# Shaping a minibinder against bacterial ferredoxin

The target is a bacterial ferredoxin, one of a family of iron-sulfur electron carriers. Its site consists mostly of loops, with hydrophobic side chains bordered by acidic ones.

Target sequence: MRGGDFEERSVGELRVRIDRTLCVGFGDCITEAPEAFVLDEGGTAVFVKPDAVERERLLRACDCCPVDAITVWNADGTQIVPAACEQVP

Starting binder, 92 residues: SLMRMKVRIAMERGRPVVERLLARHPELARRIRPLHEELMRLMLRRPDMTPEHVAEVHERMLLKHARHHEEFRREARRIFARLKAFVARLLQ

Co-folded model of the target and the binder:
């Protein structure tokens, strides 16, 4: 497995990872949760105080990324964001 | 720089193919085209982009916003398989 350029933080029982190679700085996560994320000088999202954001809002902020650059797992390792398996109608 | 030139080449190779895809799917184009235009601008500003990242990020965006549109998804995957093959040759 290839080690990547990412930033990761534990938030309660969640593990949140920003893939710095995929993030291009759309800023949707910041718009939804400005307490949790900011853009660094290179235009990539980095964490500020993700603990300060209510869990549901944090998950929405992570899920709104237009390129799915943010992954969230719960404590048992199940991927919550993006959803691991899509239900196709 | 050579890497920046390769990134621009990858972007310009993909642009007209994506625009033709969007033109064939006007119902999706209204939502996706603004995101695609923003993505193109953002990728040009990133100093650490590689041609491989260009192809990957593009495809991820299109597929995320067309979850229930099977024909569009098949076409997008075909387009980006070809773009990724082009990028692989460009990096050699």
């Amino acid at each position: 497995m290839r080690g990547g350029d990412f930033e990761e933080r534990s938030v309660g029982e969640l593990r949140v990872r920003i893939d710095r190679t995929l993030c291009v700085g759309f800023g949707d996560c910041i718009t939804e949760a400005p307490e949790a994320f900011v853009l660094d000088e290179g235009g990539t999202a980095v964490f500020v105080k993700p603990d300060a954001v209510e869990r549901e809002r944090l998950l929405r902020a992570c899920d709104c990324c237009p390129v799915d650059a943010i992954t969230v797992w719960n404590a048992d390792g199940t991927q919550i964001v993006p959803a691991a398996c899509e239900q196709v109608p | 720089s050579l890497m920046r030139m390769k990134v621009r080449i990858a972007m310009e190779r993909g642009r007209p193919v994506v625009e033709r895809l969007l033109a064939r799917h006007p119902e999706l184009a209204r939502r996706i085209r603004p995101l695609h235009e923003e993505l193109m601008r953002l990728m040009l500003r990133r100093p650490d982009m590689t041609p491989e990242h260009v192809a990957e990020v593009h495809e991820r965006m299109l597929l995320k916003h067309a979850r229930h549109h099977e024909e569009f998804r098949r076409e997008a995957r075909r387009i980006f398989a070809r773009l990724k093959a082009f990028v692989a040759r460009l990096l050699q």

All structures and binding changes here are computed predictions, not measurements. Each mutant is compared with the baseline, the best design so far, and every replacement is in the binder.

## Mutant 1

Q: What does M61->F do in helix 3?

A: It is predicted to be harmless but no help, so M61 stays. Methionine rests against target V67, whereas the ring only grazes target F26, P66 and V67.

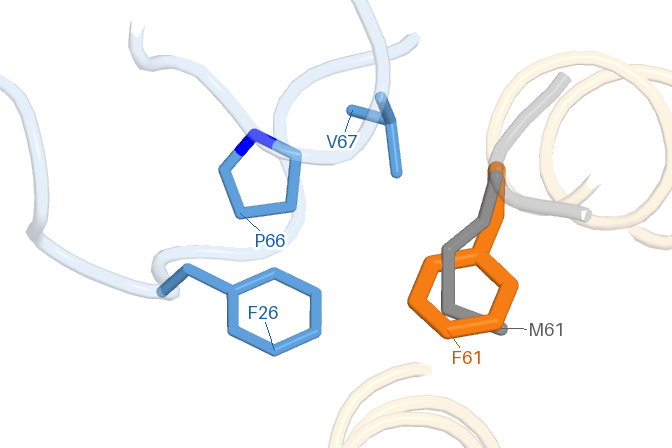
M61->F beside target F26, P66 and V67, with the old side chain gray, the new one orange and target residues blue. Throughout, dashed lines are the polar contacts of just the one model drawn; only those that persist from model to model count as bonds in the text.

## Mutant 2

Q: How does E70->P fare in helix 4?

A: It is expected to enhance affinity and joins the baseline. Glutamate has no lasting target contact, and proline merely brushes target V88 and P89. These contacts hardly explain the gain, which might come from proline restricting the backbone.

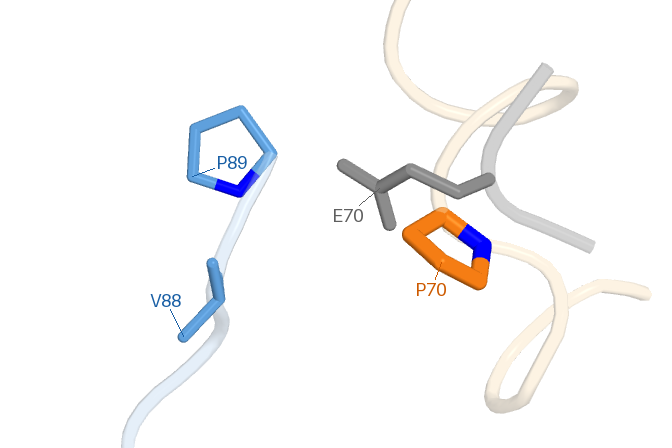
E70->P with target V88 and P89.

## Mutant 3

Q: What follows from H53->V in helix 3?

A: The replacement is predicted to improve binding greatly and is kept. Both side chains lie against target T21, but compact, nonpolar valine may fit there more easily. Binder R46 gains a hydrogen bond to the target T21 backbone, and binder R60 takes over from M61 in packing against target V67.

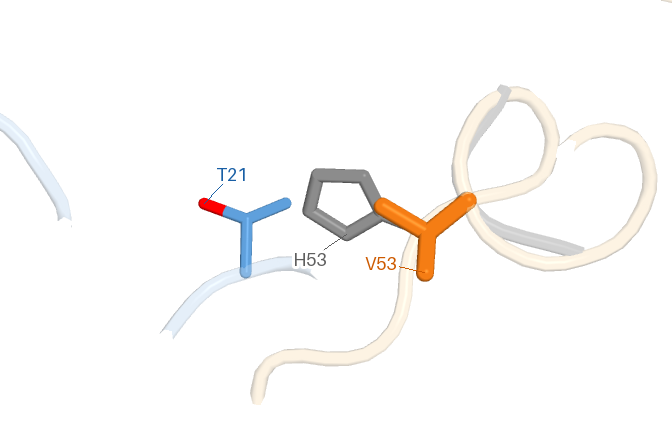
H53->V next to target T21.

## Mutant 4

Q: What happens with L42->V, V57->L and H65->Q together?

A: This mutant is expected to be a far weaker binder and is dropped. In helix 2, L42 spans target V24, G25 and F26, while the shorter valine reaches only V24. In helix 3, L57 retains target L22 and V67, and Q65 loosens the contact with target P66. Lost coverage at position 42 is a plausible cause, though it is not isolated.

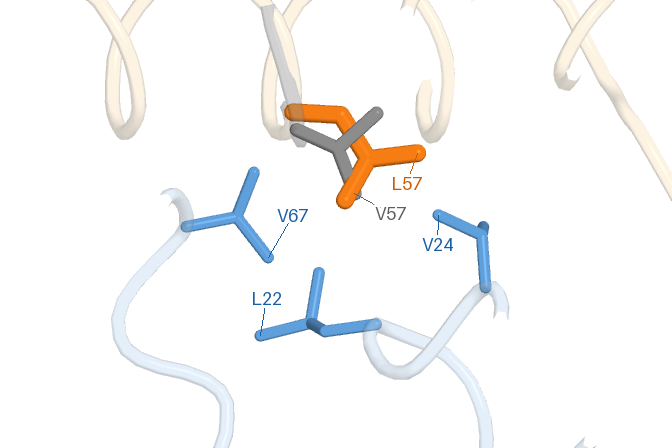
V57->L among target L22, V24 and V67.

## Mutant 5

Q: How does combining L35->K, R45->K and M49->F turn out?

A: Predicted affinity is about unchanged, and the baseline stands. In helix 2, K35 keeps leucine's contact with target P66, adding target F26 and a salt bridge to target D28. K45 loses a faint contact, while loop residue F49 settles against target V24. Binder L42 and V53 lose target G25 and T21 respectively, perhaps offsetting the gains.

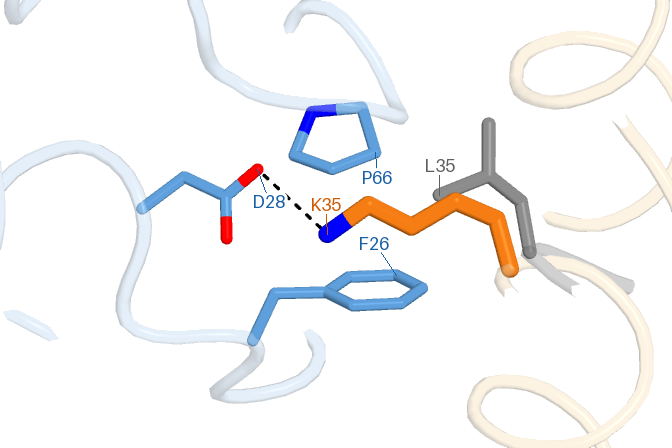
L35->K with target F26, D28 and P66.

## Mutant 6

Q: What comes of pairing L35->R with V57->L?

A: The pair is predicted to be helpful, and both carry forward. Arginine's long chain keeps target P66 and reaches target F26, while its positive tip pairs with target D28. L57 covers target L22 and V67, as valine does. Binder R67 also gains a salt bridge to target D63. Neither replacement can take sole credit.

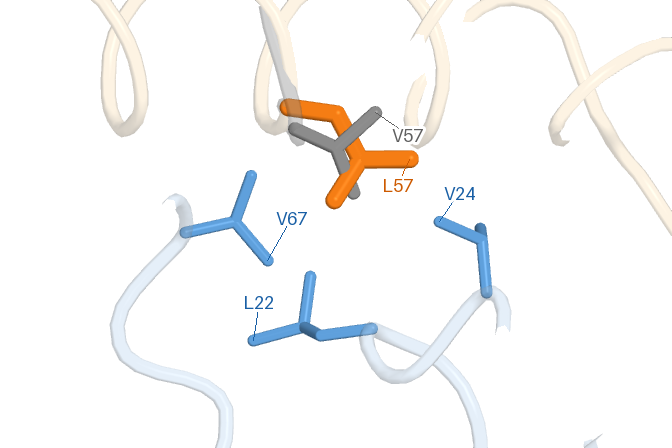
V57->L facing target L22, V24 and V67.

## Mutant 7

Q: Does R45->A in helix 2 matter?

A: It scores level with the baseline and is not adopted. Neither side chain holds a steady contact with the target, which probably explains the tolerance.

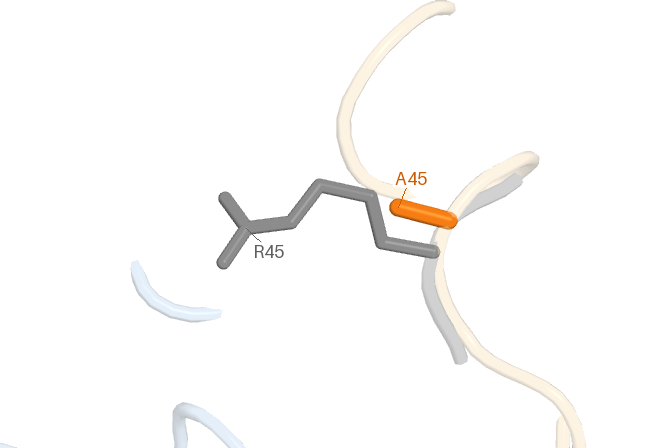
R45->A, with no target residue close enough to draw.

## Mutant 8

Q: What is the effect of R35->L, D48->E and R73->Y?

A: Together they are expected to reduce affinity, so none is kept. Leucine still meets target P66 but gives up target F26 and the salt bridge to target D28. Binder positions 48 and 73 have no stable target contact before or after, making position 35 the likeliest cause.

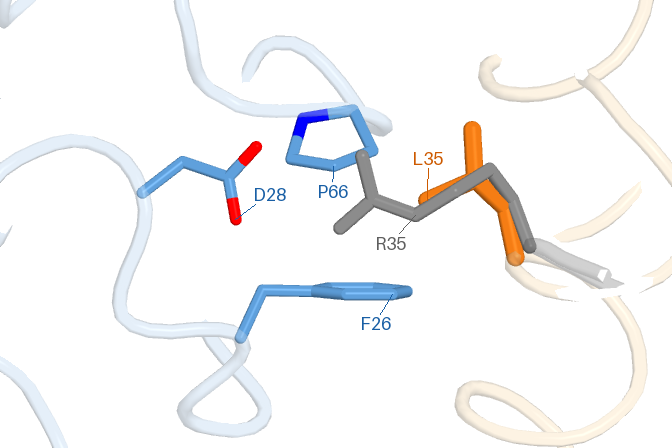
R35->L near target F26, D28 and P66.

## Mutant 9

Q: Where do R46->I, M49->F and H65->N leave the design?

A: It scores below the baseline, which stays. Loop residue R46 donates hydrogen bonds to the backbone of target R20 and C23, something an isoleucine side chain cannot do. I46 and F49 both lean on target V24, while N65 lets go of target P66 and binder V53 loses target T21. The added hydrophobic contact apparently fails to cover these losses.

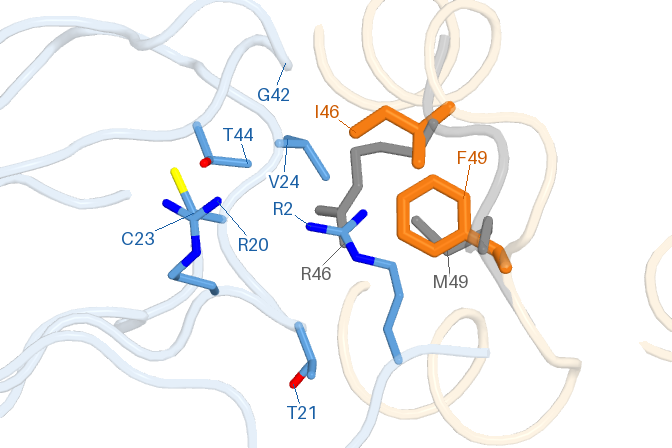
R46->I and M49->F with target residues including R20, C23 and V24.

## Mutant 10

Q: What about M61->W?

A: Tryptophan is predicted to impair binding, so methionine remains. Both only skim target P66 and V67, but binder R35 and H65 now lose target P66, and binder R60 loses its hydrogen bond to target V67. Since phenylalanine is tolerated in an earlier baseline, the larger double ring may be crowding its neighbors.

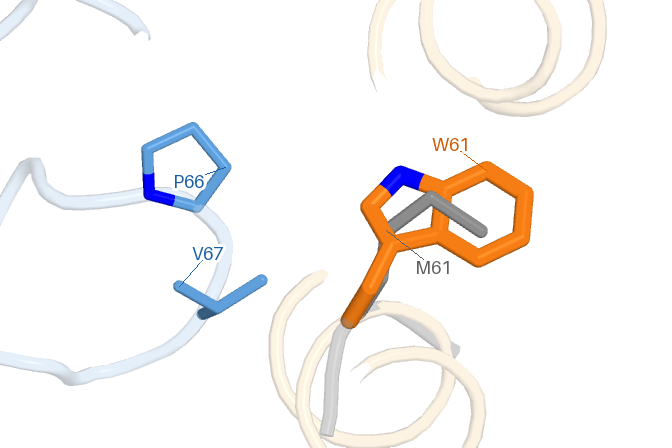
M61->W beside target P66 and V67.

## Mutant 11

Q: How do R35->M, L42->K and K64->I act together?

A: They are predicted to be very harmful and are discarded. They remove the charges that pair R35 with target D28 and K64 with target D63 and D68, and put a charge where L42 meets hydrophobic target V24 and F26. The mutant cannot be placed reliably on the target, so its own contacts are unknown.

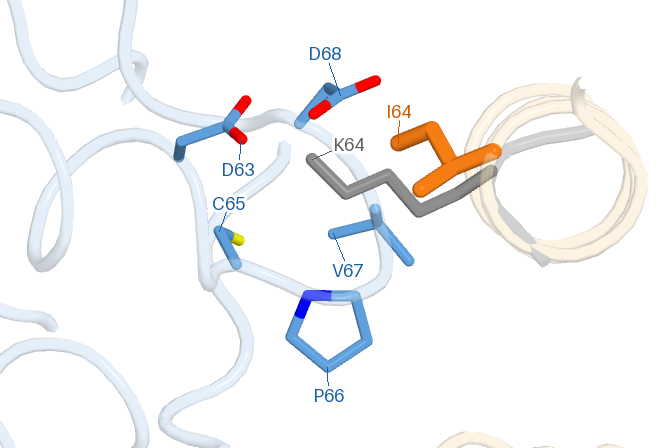
K64->I laid onto the earlier design's pose, with target D63, C65, P66, V67 and D68.

## Mutant 12

Q: What results from H65->E, I79->E and F80->A?

A: This mutant is expected to be a stronger binder and becomes the baseline. E65 touches target P66 more lightly than histidine does, and binder R35 loses target F26. Positions 79 and 80, in helix 4, have no persistent target contact in either form. The contacts do not explain the gain.

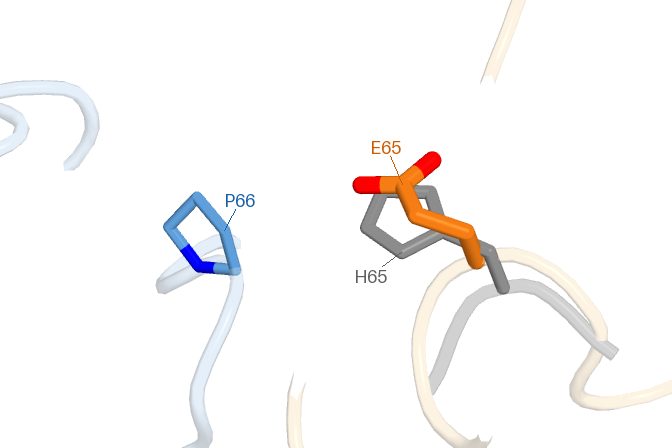
H65->E next to target P66.

## Mutant 13

Q: Does E38->L in helix 2 make a difference?

A: It is predicted to be neutral, and E38 stays. Either side chain lies against target F26, suggesting that glutamate's carbon stem serves this ring about as well as leucine does.

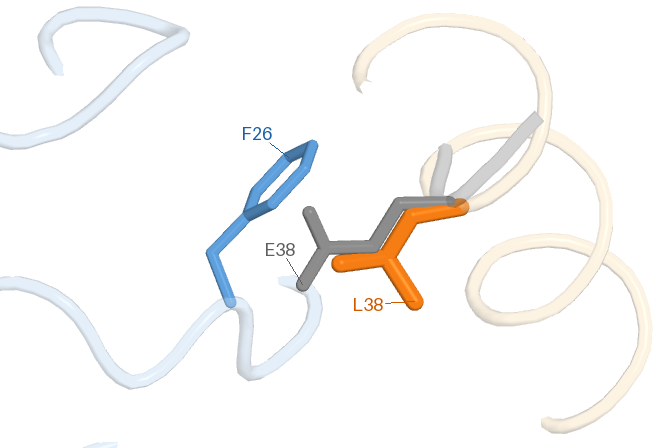
E38->L with target F26.

## Mutant 14

Q: What do R35->S and R46->I do jointly?

A: They are expected to reduce affinity and are left behind. Short, uncharged serine loses target D28 and P66, only brushing target F26. Isoleucine again trades backbone hydrogen bonds for contact with target V24, and binder V53 again loses target T21. Either replacement could be responsible.

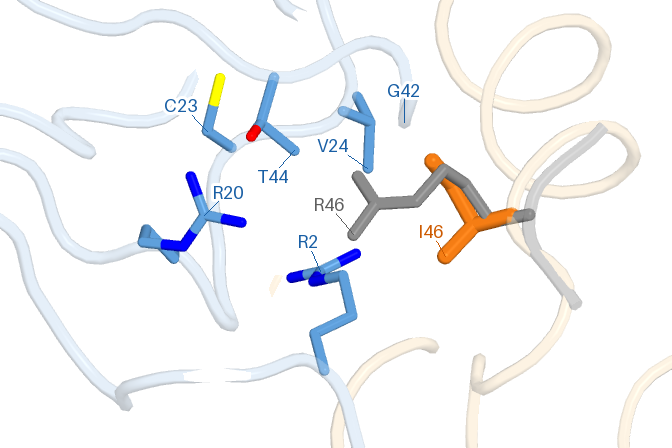
R46->I amid target residues including R20, C23 and V24.

## Mutant 15

Q: How does the design respond to R35->W, R46->H and E56->L?

A: It scores far below the baseline, so all three are rejected. W35 keeps target P66 but cannot form the salt bridge to target D28. The shorter H46 bonds to the backbone of target V24 instead of R20 and C23. In helix 3, L56 presses closer to target L22, while binder R60 loses that residue and its hydrogen bond to target V67. The lost polar contacts may outweigh the new packing.

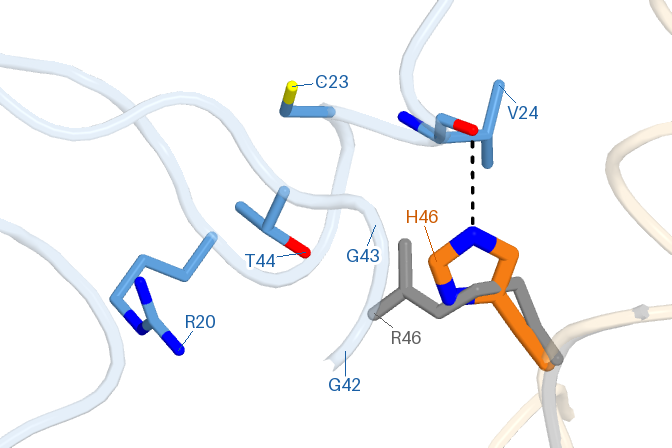
R46->H with target residues including R20, C23 and V24.

## Mutant 16

Q: What does G14->A do in helix 1?

A: Expected affinity stays about the same, and G14 is retained. Alanine generally suits helices better than glycine, but neither engages the target steadily here.

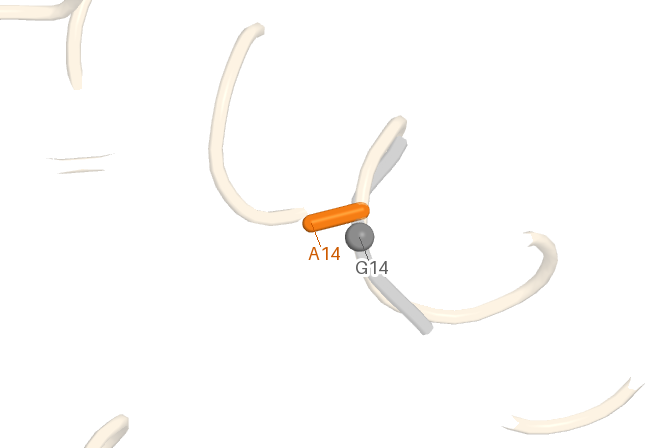
G14->A, with no target residue near enough to show.

## Mutant 17

Q: How does L57->F fare in helix 3?

A: It is predicted to impair binding severely, so leucine stays. The ring keeps target L22 and V67 and adds target V24. However, binder V53 loses target T21, and binder R35 shifts from target P66 to F26. A rigid ring may be too bulky for a spot that accommodates valine or leucine.

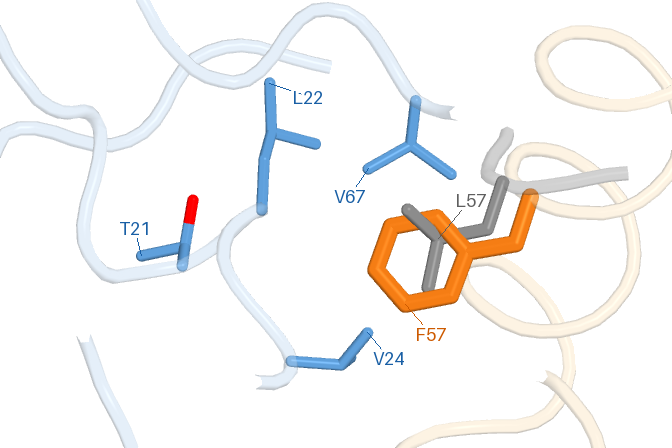
L57->F among target T21, L22, V24 and V67.

## The resulting design

The best design is mutant 12, expected to be a far stronger binder than the start. It carries L35->R, H53->V, V57->L, H65->E, E70->P, I79->E and F80->A.

Final sequence: SLMRMKVRIAMERGRPVVERLLARHPELARRIRPRHEELMRLMLRRPDMTPEVVAELHERMLLKEARHHPEFRREARREAARLKAFVARLLQ

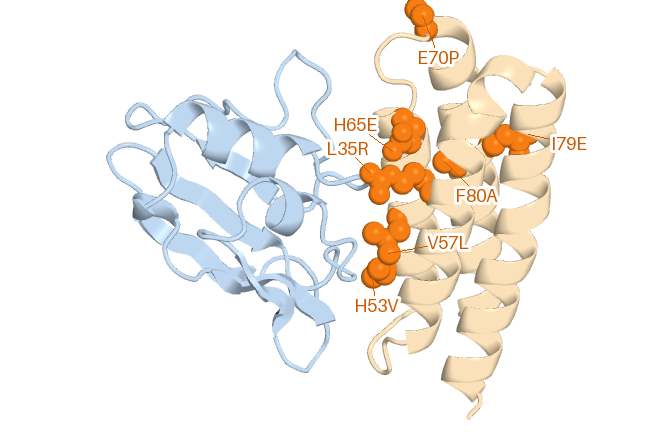
The final complex, with the target pale blue, the binder pale orange and side chains that differ from the start as orange spheres.

## What this target wants

The predictions favor moderately sized aliphatic side chains against the target's loops: binder V53 on target T21, L57 on target L22 and V67, L39 on target F26, and L42 across target V24, G25 and F26. Binder position 38 accepts glutamate or leucine.

Around these, they favor long, positive side chains. Binder R35 pairs with target D28 and binder K64 with target D63 and D68, while binder R46 and R60 hydrogen-bond to the target backbone. Proline is favored at binder position 70 despite little contact.

The predictions disfavor phenylalanine at binder position 57 and tryptophan at 61. They also argue against shortening or charging L42 and against giving up R35, R46 or K64, although that evidence comes only from combined replacements.